Antibody Fv design against a Sphingomonas DUF6894 family protein

Target, a DUF6894 family protein from Sphingomonas: MPRYFFHSADGERSYDEEGVELADDEAARNAAVGYAGEVLRYGGSELWDHGQWRVEVTDQEHQLLFTVITLAVDAPARPRRSST

Starting Fv, with each chain numbered sequentially: VH: QVQLVQSGAEVQKPGASVKVSCKASGYTSIVYAINWVRQATGQGLEWMGWMLENPPHLGYAQKFQGRVTLTRNTSISTAYMELTSLRSEDTAVYYCATVDEDNTGGNLYFDYWGQGTLVTVSS VL: DIQLTQSPSSLSASVGDSVTITCRASQGIGNYLAWYQQRPGKVPEVLIYAASNLQSGVPSRFSGSGSGTDFTLTISSLQPEDVATYYCQKSDNAPLTFGQGTRLEIK

The two are predicted to dock like this:
Amino acid sequence: MPRYFFHSADGERSYDEEGVELADDEAARNAAVGYAGEVLRYGGSELWDHGQWRVEVTDQEHQLLFTVITLAVDAPARPRRSST
Amino acid sequence: QVQLVQSGAEVQKPGASVKVSCKASGYTSIVYAINWVRQATGQGLEWMGWMLENPPHLGYAQKFQGRVTLTRNTSISTAYMELTSLRSEDTAVYYCATVDEDNTGGNLYFDYWGQGTLVTVSS
Amino acid sequence: DIQLTQSPSSLSASVGDSVTITCRASQGIGNYLAWYQQRPGKVPEVLIYAASNLQSGVPSRFSGSGSGTDFTLTISSLQPEDVATYYCQKSDNAPLTFGQGTRLEIK
Repeated sequence: MPRYFFHSADGERSYDEEGVELADDEAARNAAVGYAGEVLRYGGSELWDHGQWRVEVTDQEHQLLFTVITLAVDAPARPRRSST
Repeated sequence: QVQLVQSGAEVQKPGASVKVSCKASGYTSIVYAINWVRQATGQGLEWMGWMLENPPHLGYAQKFQGRVTLTRNTSISTAYMELTSLRSEDTAVYYCATVDEDNTGGNLYFDYWGQGTLVTVSS
Repeated sequence: DIQLTQSPSSLSASVGDSVTITCRASQGIGNYLAWYQQRPGKVPEVLIYAASNLQSGVPSRFSGSGSGTDFTLTISSLQPEDVATYYCQKSDNAPLTFGQGTRLEIK
């Protein structure tokens, strides 16, 4: 079975060095969505601190296959005030 | 049906380390978190941290930052909690726990618990 | 980190009584609060999720209410098997903090 690696990035990359064996790219796409969902649930409002977070999926040859991007964007009428 | 089976009781001396295992089975999803909760004898529950089973992502409660390490071996579906620099107040039952995989909402409450692992720290 | 404070720390009541346990969060957590029962020698079990929703298989004498910072667990018509310690838990995101617990005894 092919091995896939699920890296995260919020300005700096956090590498998945273990990876997981999955049946095919479609299974990896579904896993990437699940991974992103769980990280967002546990992290809560942290997405608002950086404005974006993403899961980058690579194969064993380190080729980028898919990216799941999560964005938090304020509407122009209600901008978030930064403390700095 | 999800099951969490933990390693057996441990006795350790102050200053030592302990590593508790939690074997998960019955999940259909490969993406789920293992949480760790401890309970000192006659005391309340303390959440220690979380870790995705596959792939790894984790967080620690501030109280345990620097002393707890969560790891896993995905080939055997086993999560590990290691606590270092043990003190007598670390004597507790240590649980692993998970949210039901059918719970896709924003409510992180634990439907499944391991049986608990008693860790005793005494000289 | 958000702290949960339960009141009372312990209580004693008779079979058939109605008892109330409160949980207060140091900051608002919406309705993201769960209640657990832990019987002596047993693992914790979920009673209530999302402040007011009864977990499947839990007797209807248990109910929950509240939102924001103030939450209540009510046990109507107390039964002998309700001897346990009860915990609230913040369930929105990490940290998934527990209250200190409320020990319930039957006199």

Nothing was measured in the lab; all structures and outcomes were computational predictions.

1. Light Leu96Gly, in CDR-L3, was predicted to weaken binding relative to the starting Fv, which remained the working design. The leucine had rested against Tyr42 on a target helix, whereas glycine made no lasting contact. Light Asn93 also lost its contact with that tyrosine. Removing the side chain probably left the ring less well enclosed.

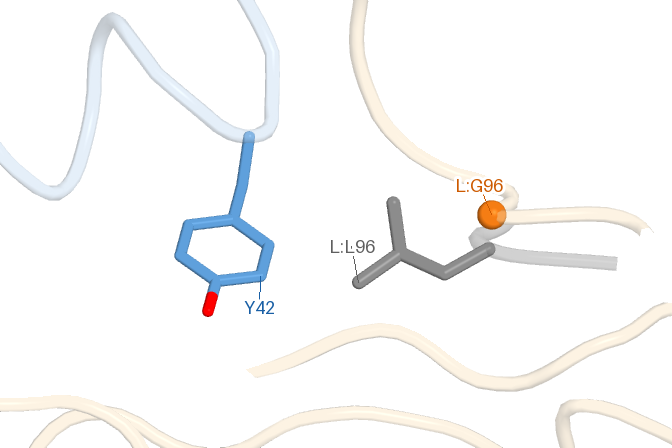
Light Leu96Gly beside target Tyr42, with the old side chain in gray, the new in orange and target residues in blue. In every panel, a dashed line is a polar contact in that particular model; the text goes by what most predictions agree on, which may be fewer bonds.

2. Heavy Asn107His, in CDR-H3, left predicted affinity about unchanged and was not kept. Both side chains only grazed target Arg41, suggesting a peripheral position. Elsewhere, the salt bridge from heavy Arg72 to target Glu18 and the backbone hydrogen bond from heavy Asn103 to target Arg41 disappeared without evident cost.

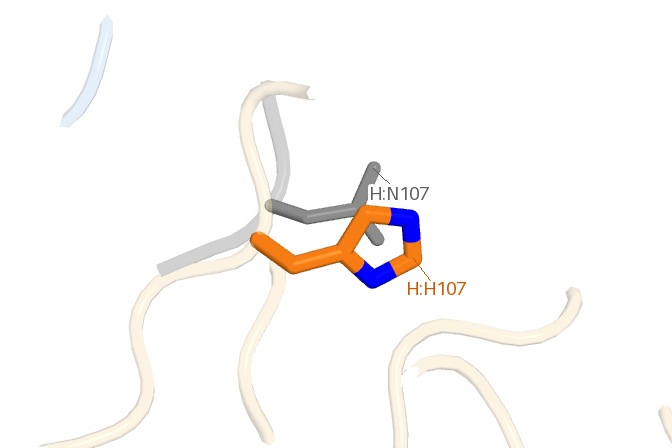
Heavy Asn107His, with no target residue near enough to draw.

3. Light Asn93Leu, in CDR-L3, scored far below the working design. The asparagine had lain against target Tyr42 and Gly44, where the helix gives way to a loop. A polar side chain may suit the backbone at a helix end better than leucine does, but the variant could not be placed reliably enough to check.

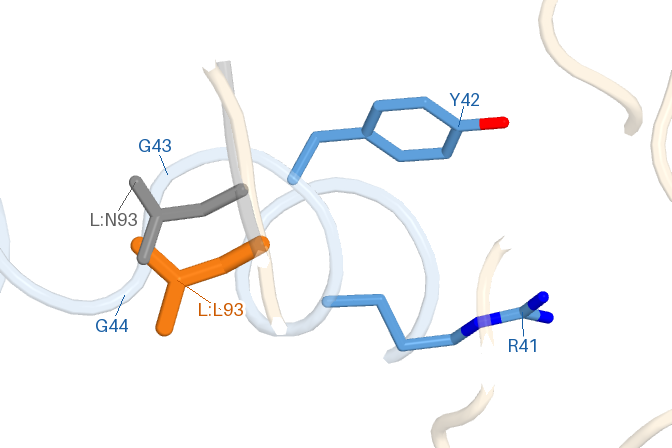
Light Asn93Leu with target Arg41, Tyr42, Gly43 and Gly44.

4. Heavy Gly105Leu with light Asp92Gln/Leu96Glu was expected to reduce affinity greatly. In CDR-H3, heavy Leu105 traded glycine's backbone hydrogen bond to target Arg41 for packing, while light residue 92 only brushed that arginine in either form. Light Glu96 lost leucine's contact with target Tyr42, as glycine had. A charge in this nonpolar position was a plausible cause, though its share could not be separated.

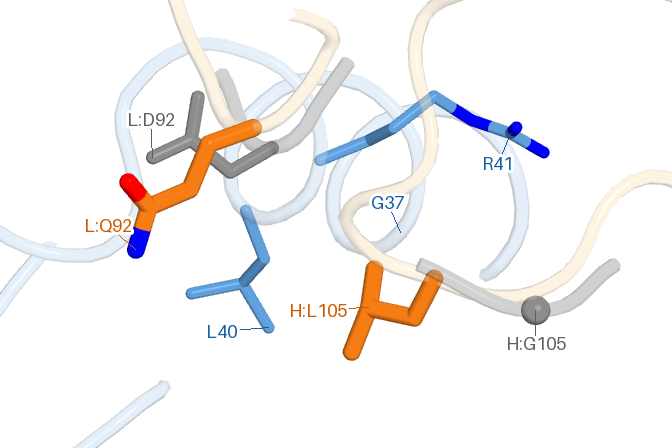
Heavy Gly105Leu and light Asp92Gln near target Gly37, Leu40 and Arg41.

5. With heavy Leu108Asn, in CDR-H3, predicted affinity decreased sharply. Leucine had contacted both target Arg41 and Tyr42, and the variant yielded no dependable model of the complex. A polar amide was probably a poor replacement for hydrocarbon against the arginine's aliphatic stem and the tyrosine's ring.

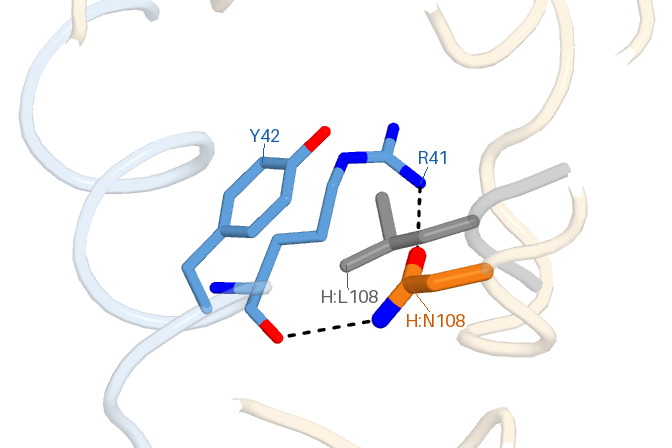
Heavy Leu108Asn beside target Arg41 and Tyr42.

6. Heavy Val31Tyr, in CDR-H1, was predicted to weaken binding. Valine had sat on the helix face formed by target Ala31, Gly34, Tyr35 and Glu38. Tyrosine kept all but the Glu38 contact, and the heavy Arg72 salt bridge was lost. A compact side chain may better fit the close approach that alanine and glycine allow.

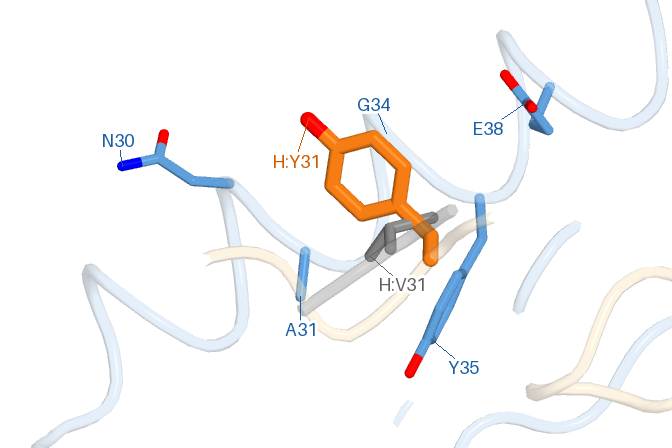
Heavy Val31Tyr with target Asn30, Ala31, Gly34, Tyr35 and Glu38.

7. Heavy Asn35Met, in CDR-H1, scored far below the working design. Asparagine's hydrogen bond to target Tyr42 gave way to simple packing, and light Leu96 lost its contact with the ring. This suggested that the tyrosine needed a compact polar partner as well as nonpolar neighbors.

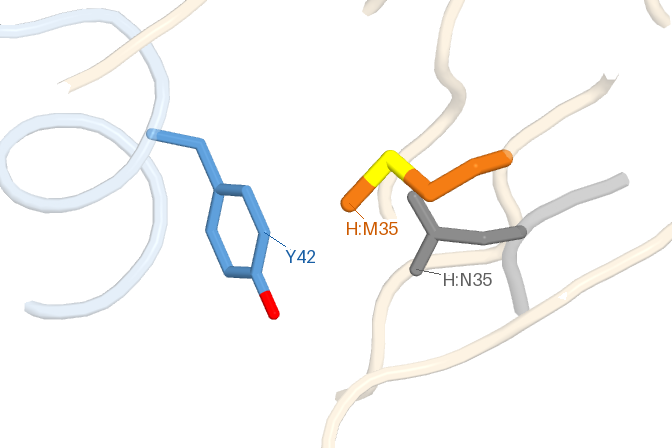
Heavy Asn35Met next to target Tyr42.

8. Heavy Gly105Ser was predicted to strengthen binding and entered the working design. Glycine's backbone hydrogen bond to target Arg41 vanished, and serine formed no stable contact. Elsewhere, heavy Trp50 reached target Val39 and heavy Glu53 reached target Val20 and Tyr35, while heavy Pro55 left target Phe6 and Tyr35. The local contacts did not explain the gain, though serine may have restrained CDR-H3.

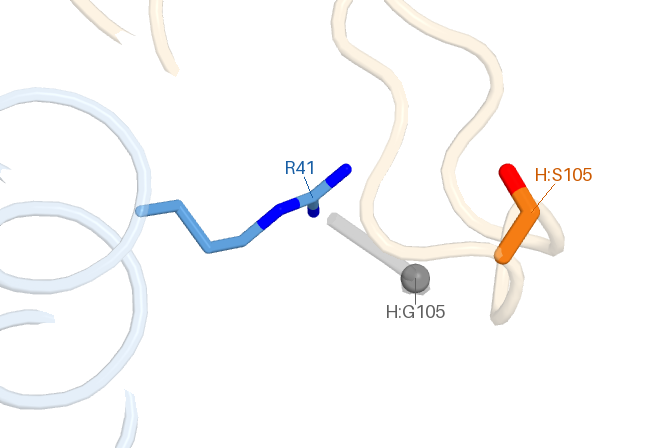
Heavy Gly105Ser near target Arg41.

9. Heavy Leu108Glu was expected to reduce affinity severely compared with the new working design. The variant had no trustworthy bound arrangement. Although glutamate might have paired with target Arg41, the result echoed that for asparagine, implying that leucine's nonpolar contact with target Arg41 and Tyr42 mattered more than a matching charge.

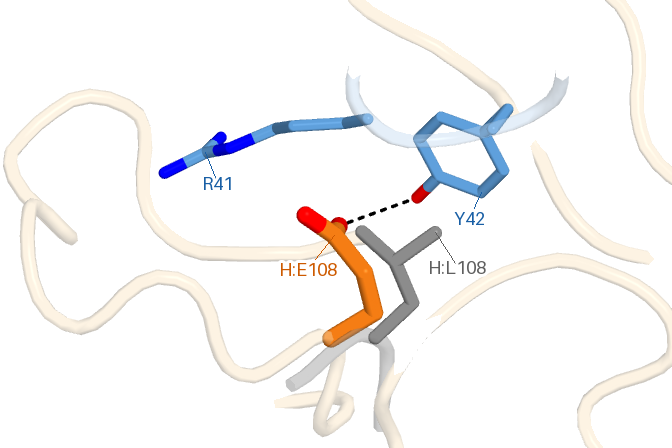
Heavy Leu108Glu with target Arg41 and Tyr42.

10. Heavy Ile30Leu/Trp50Tyr/His57Ile brought a large decrease in predicted affinity. In CDR-H1, residue 30 shifted from target Ala27 and Ala31 to Leu22. In CDR-H2, Tyr50 still met target Tyr42 but no longer Val39. Heavy Ile57 stayed against target Tyr35 and Val39, but its side chain could not reproduce histidine's hydrogen bond to the target Phe6 backbone. Any of these changes could have contributed.

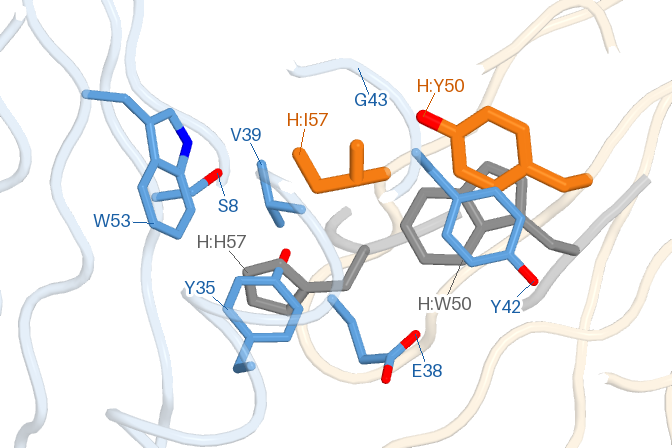
Heavy Trp50Tyr/His57Ile among target residues including Tyr35, Val39 and Tyr42.

11. Heavy Val31Arg/Asn35Asp/Leu108Ile scored below the working design. Heavy Arg31 hydrogen-bonded to the target Ala31 backbone and still touched target Tyr35, but gave up valine's fit against Gly34. Heavy Asp35 preserved the hydrogen bond to target Tyr42, and heavy Ile108 preserved leucine's contacts. The long arginine or a partly buried aspartate may have been costly, but neither was tried alone.

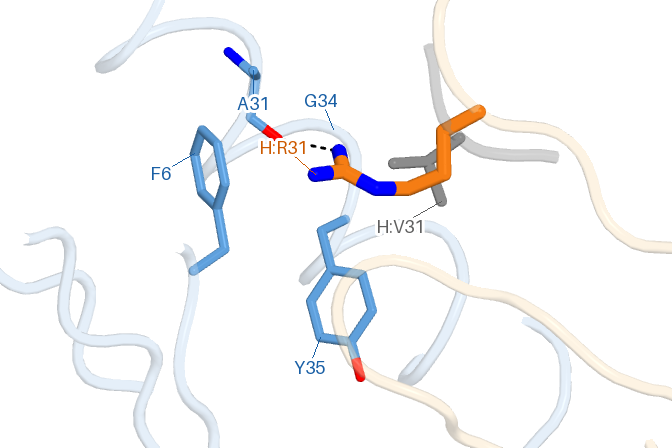
Heavy Val31Arg with target Phe6, Ala31, Gly34 and Tyr35, the old binder overlaid on the new pose.

12. Heavy Pro55Phe, in CDR-H2, was expected to enhance affinity and joined Gly105Ser in the working design. Proline had by then only skimmed target Tyr15 and Asp16. Phenylalanine settled against target Phe6 and Tyr35, and heavy framework Thr74 gained hydrogen bonds to target Glu18. Covering this aromatic patch probably outweighed losses elsewhere, including the contacts of heavy Glu53.

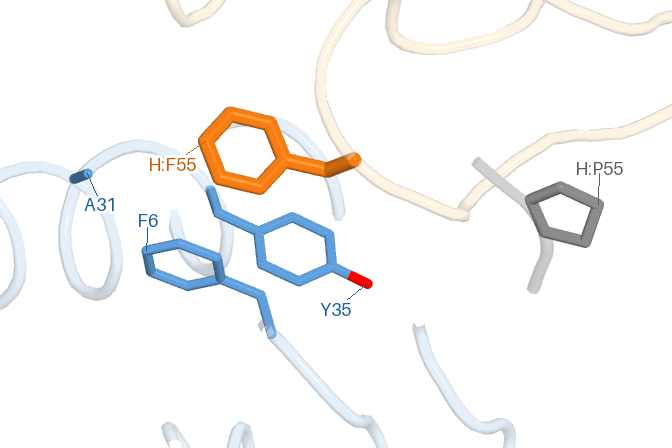
Heavy Pro55Phe with target Phe6, Ala31 and Tyr35, the old binder overlaid on the new pose.

13. With heavy Phe55Trp, predicted affinity decreased, so phenylalanine stayed. Tryptophan retained target Phe6 and Tyr35 and added Ala31, but heavy Thr74 lost its backbone hydrogen bond to target Glu18. The larger ring may have gained its extra contact at the expense of the surrounding fit.

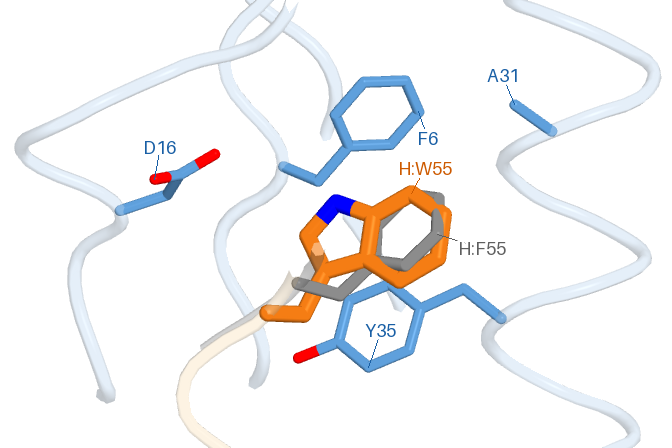
Heavy Phe55Trp beside target Phe6, Asp16, Ala31 and Tyr35.

14. Heavy Leu52Tyr/His57Met with light Ala94Phe was predicted to weaken binding greatly. In CDR-H2, Leu52 had touched target Tyr35 and Glu38, and His57 had touched target Tyr35, Val39 and Trp53. In CDR-L3, Ala94 had shared a backbone-to-backbone hydrogen bond with target Tyr42. The added rings may have crowded the helix, but the new complex was too uncertain to interpret and no substitution was isolated.

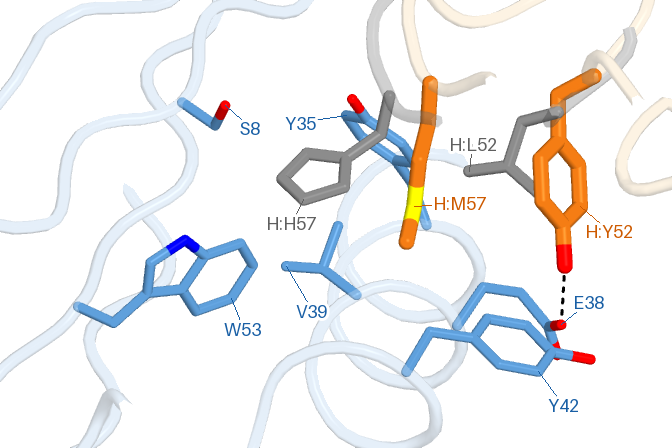
Heavy Leu52Tyr/His57Met among target residues including Tyr35, Glu38, Val39 and Trp53.

15. Heavy Glu53Met/His57Thr/Leu108Ile scored above the working design, and all three substitutions were kept. In CDR-H2, residue 53 had no persistent target contact before or after. Heavy Thr57 lost target Trp53 but stayed against target Tyr35 and Val39, adding a hydrogen bond to that tyrosine. Heavy Ile108 maintained the contacts with target Arg41 and Tyr42. The new hydrogen bond was a plausible contributor, but the gain could be assigned only to the set.

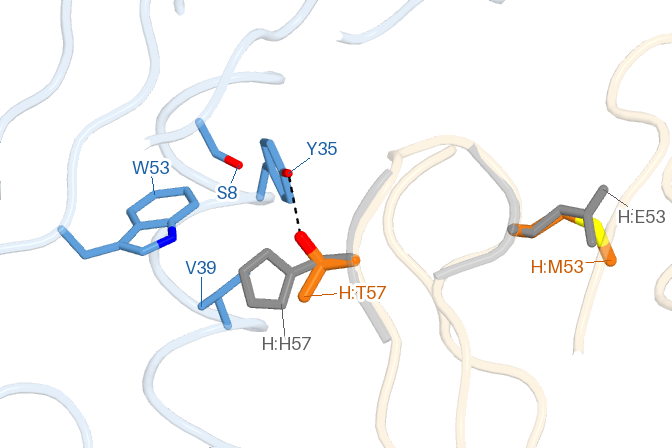
Heavy Glu53Met/His57Thr with target Ser8, Tyr35, Val39 and Trp53.

The best design carried heavy Glu53Met/Pro55Phe/His57Thr/Gly105Ser/Leu108Ile and an unchanged light chain. It scored far above the starting Fv, and its interface was modelled with confidence.

Final design: VH: QVQLVQSGAEVQKPGASVKVSCKASGYTSIVYAINWVRQATGQGLEWMGWMLMNFPTLGYAQKFQGRVTLTRNTSISTAYMELTSLRSEDTAVYYCATVDEDNTSGNIYFDYWGQGTLVTVSS VL: DIQLTQSPSSLSASVGDSVTITCRASQGIGNYLAWYQQRPGKVPEVLIYAASNLQSGVPSRFSGSGSGTDFTLTISSLQPEDVATYYCQKSDNAPLTFGQGTRLEIK

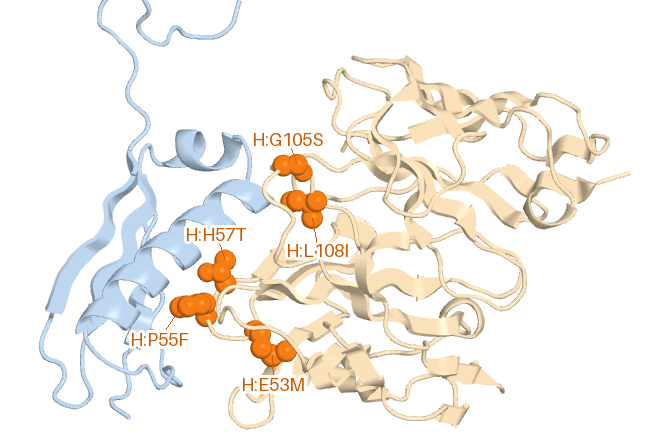
The final complex, with the target in pale blue, the binder in pale orange and the substituted side chains as orange spheres.

Above all, the predictions favored enclosing target Tyr42. Heavy Asn35 and the light Ala94 backbone supplied hydrogen bonds, while heavy Ala33 and Trp50 and light Asn93 and Leu96 surrounded it. Heavy 108 suited a branched aliphatic side chain, leucine or isoleucine, spanning target Arg41 and Tyr42.

Around target Tyr35, they favored a compact valine at heavy 31 and a phenylalanine at heavy 55 that also reached target Phe6. Heavy Leu52 and the hydrogen-bonding Thr57 completed this patch, though neither position was tested alone. Heavy framework Arg72 and Thr74 provided polar partners for target Glu18, and serine was preferred to glycine at heavy 105 despite making no lasting contact.

The predictions disfavored polar or acidic residues at heavy 108, nonpolar replacements for heavy Asn35 or light Asn93, removal of the light Leu96 side chain, and oversized rings at heavy 31 or 55.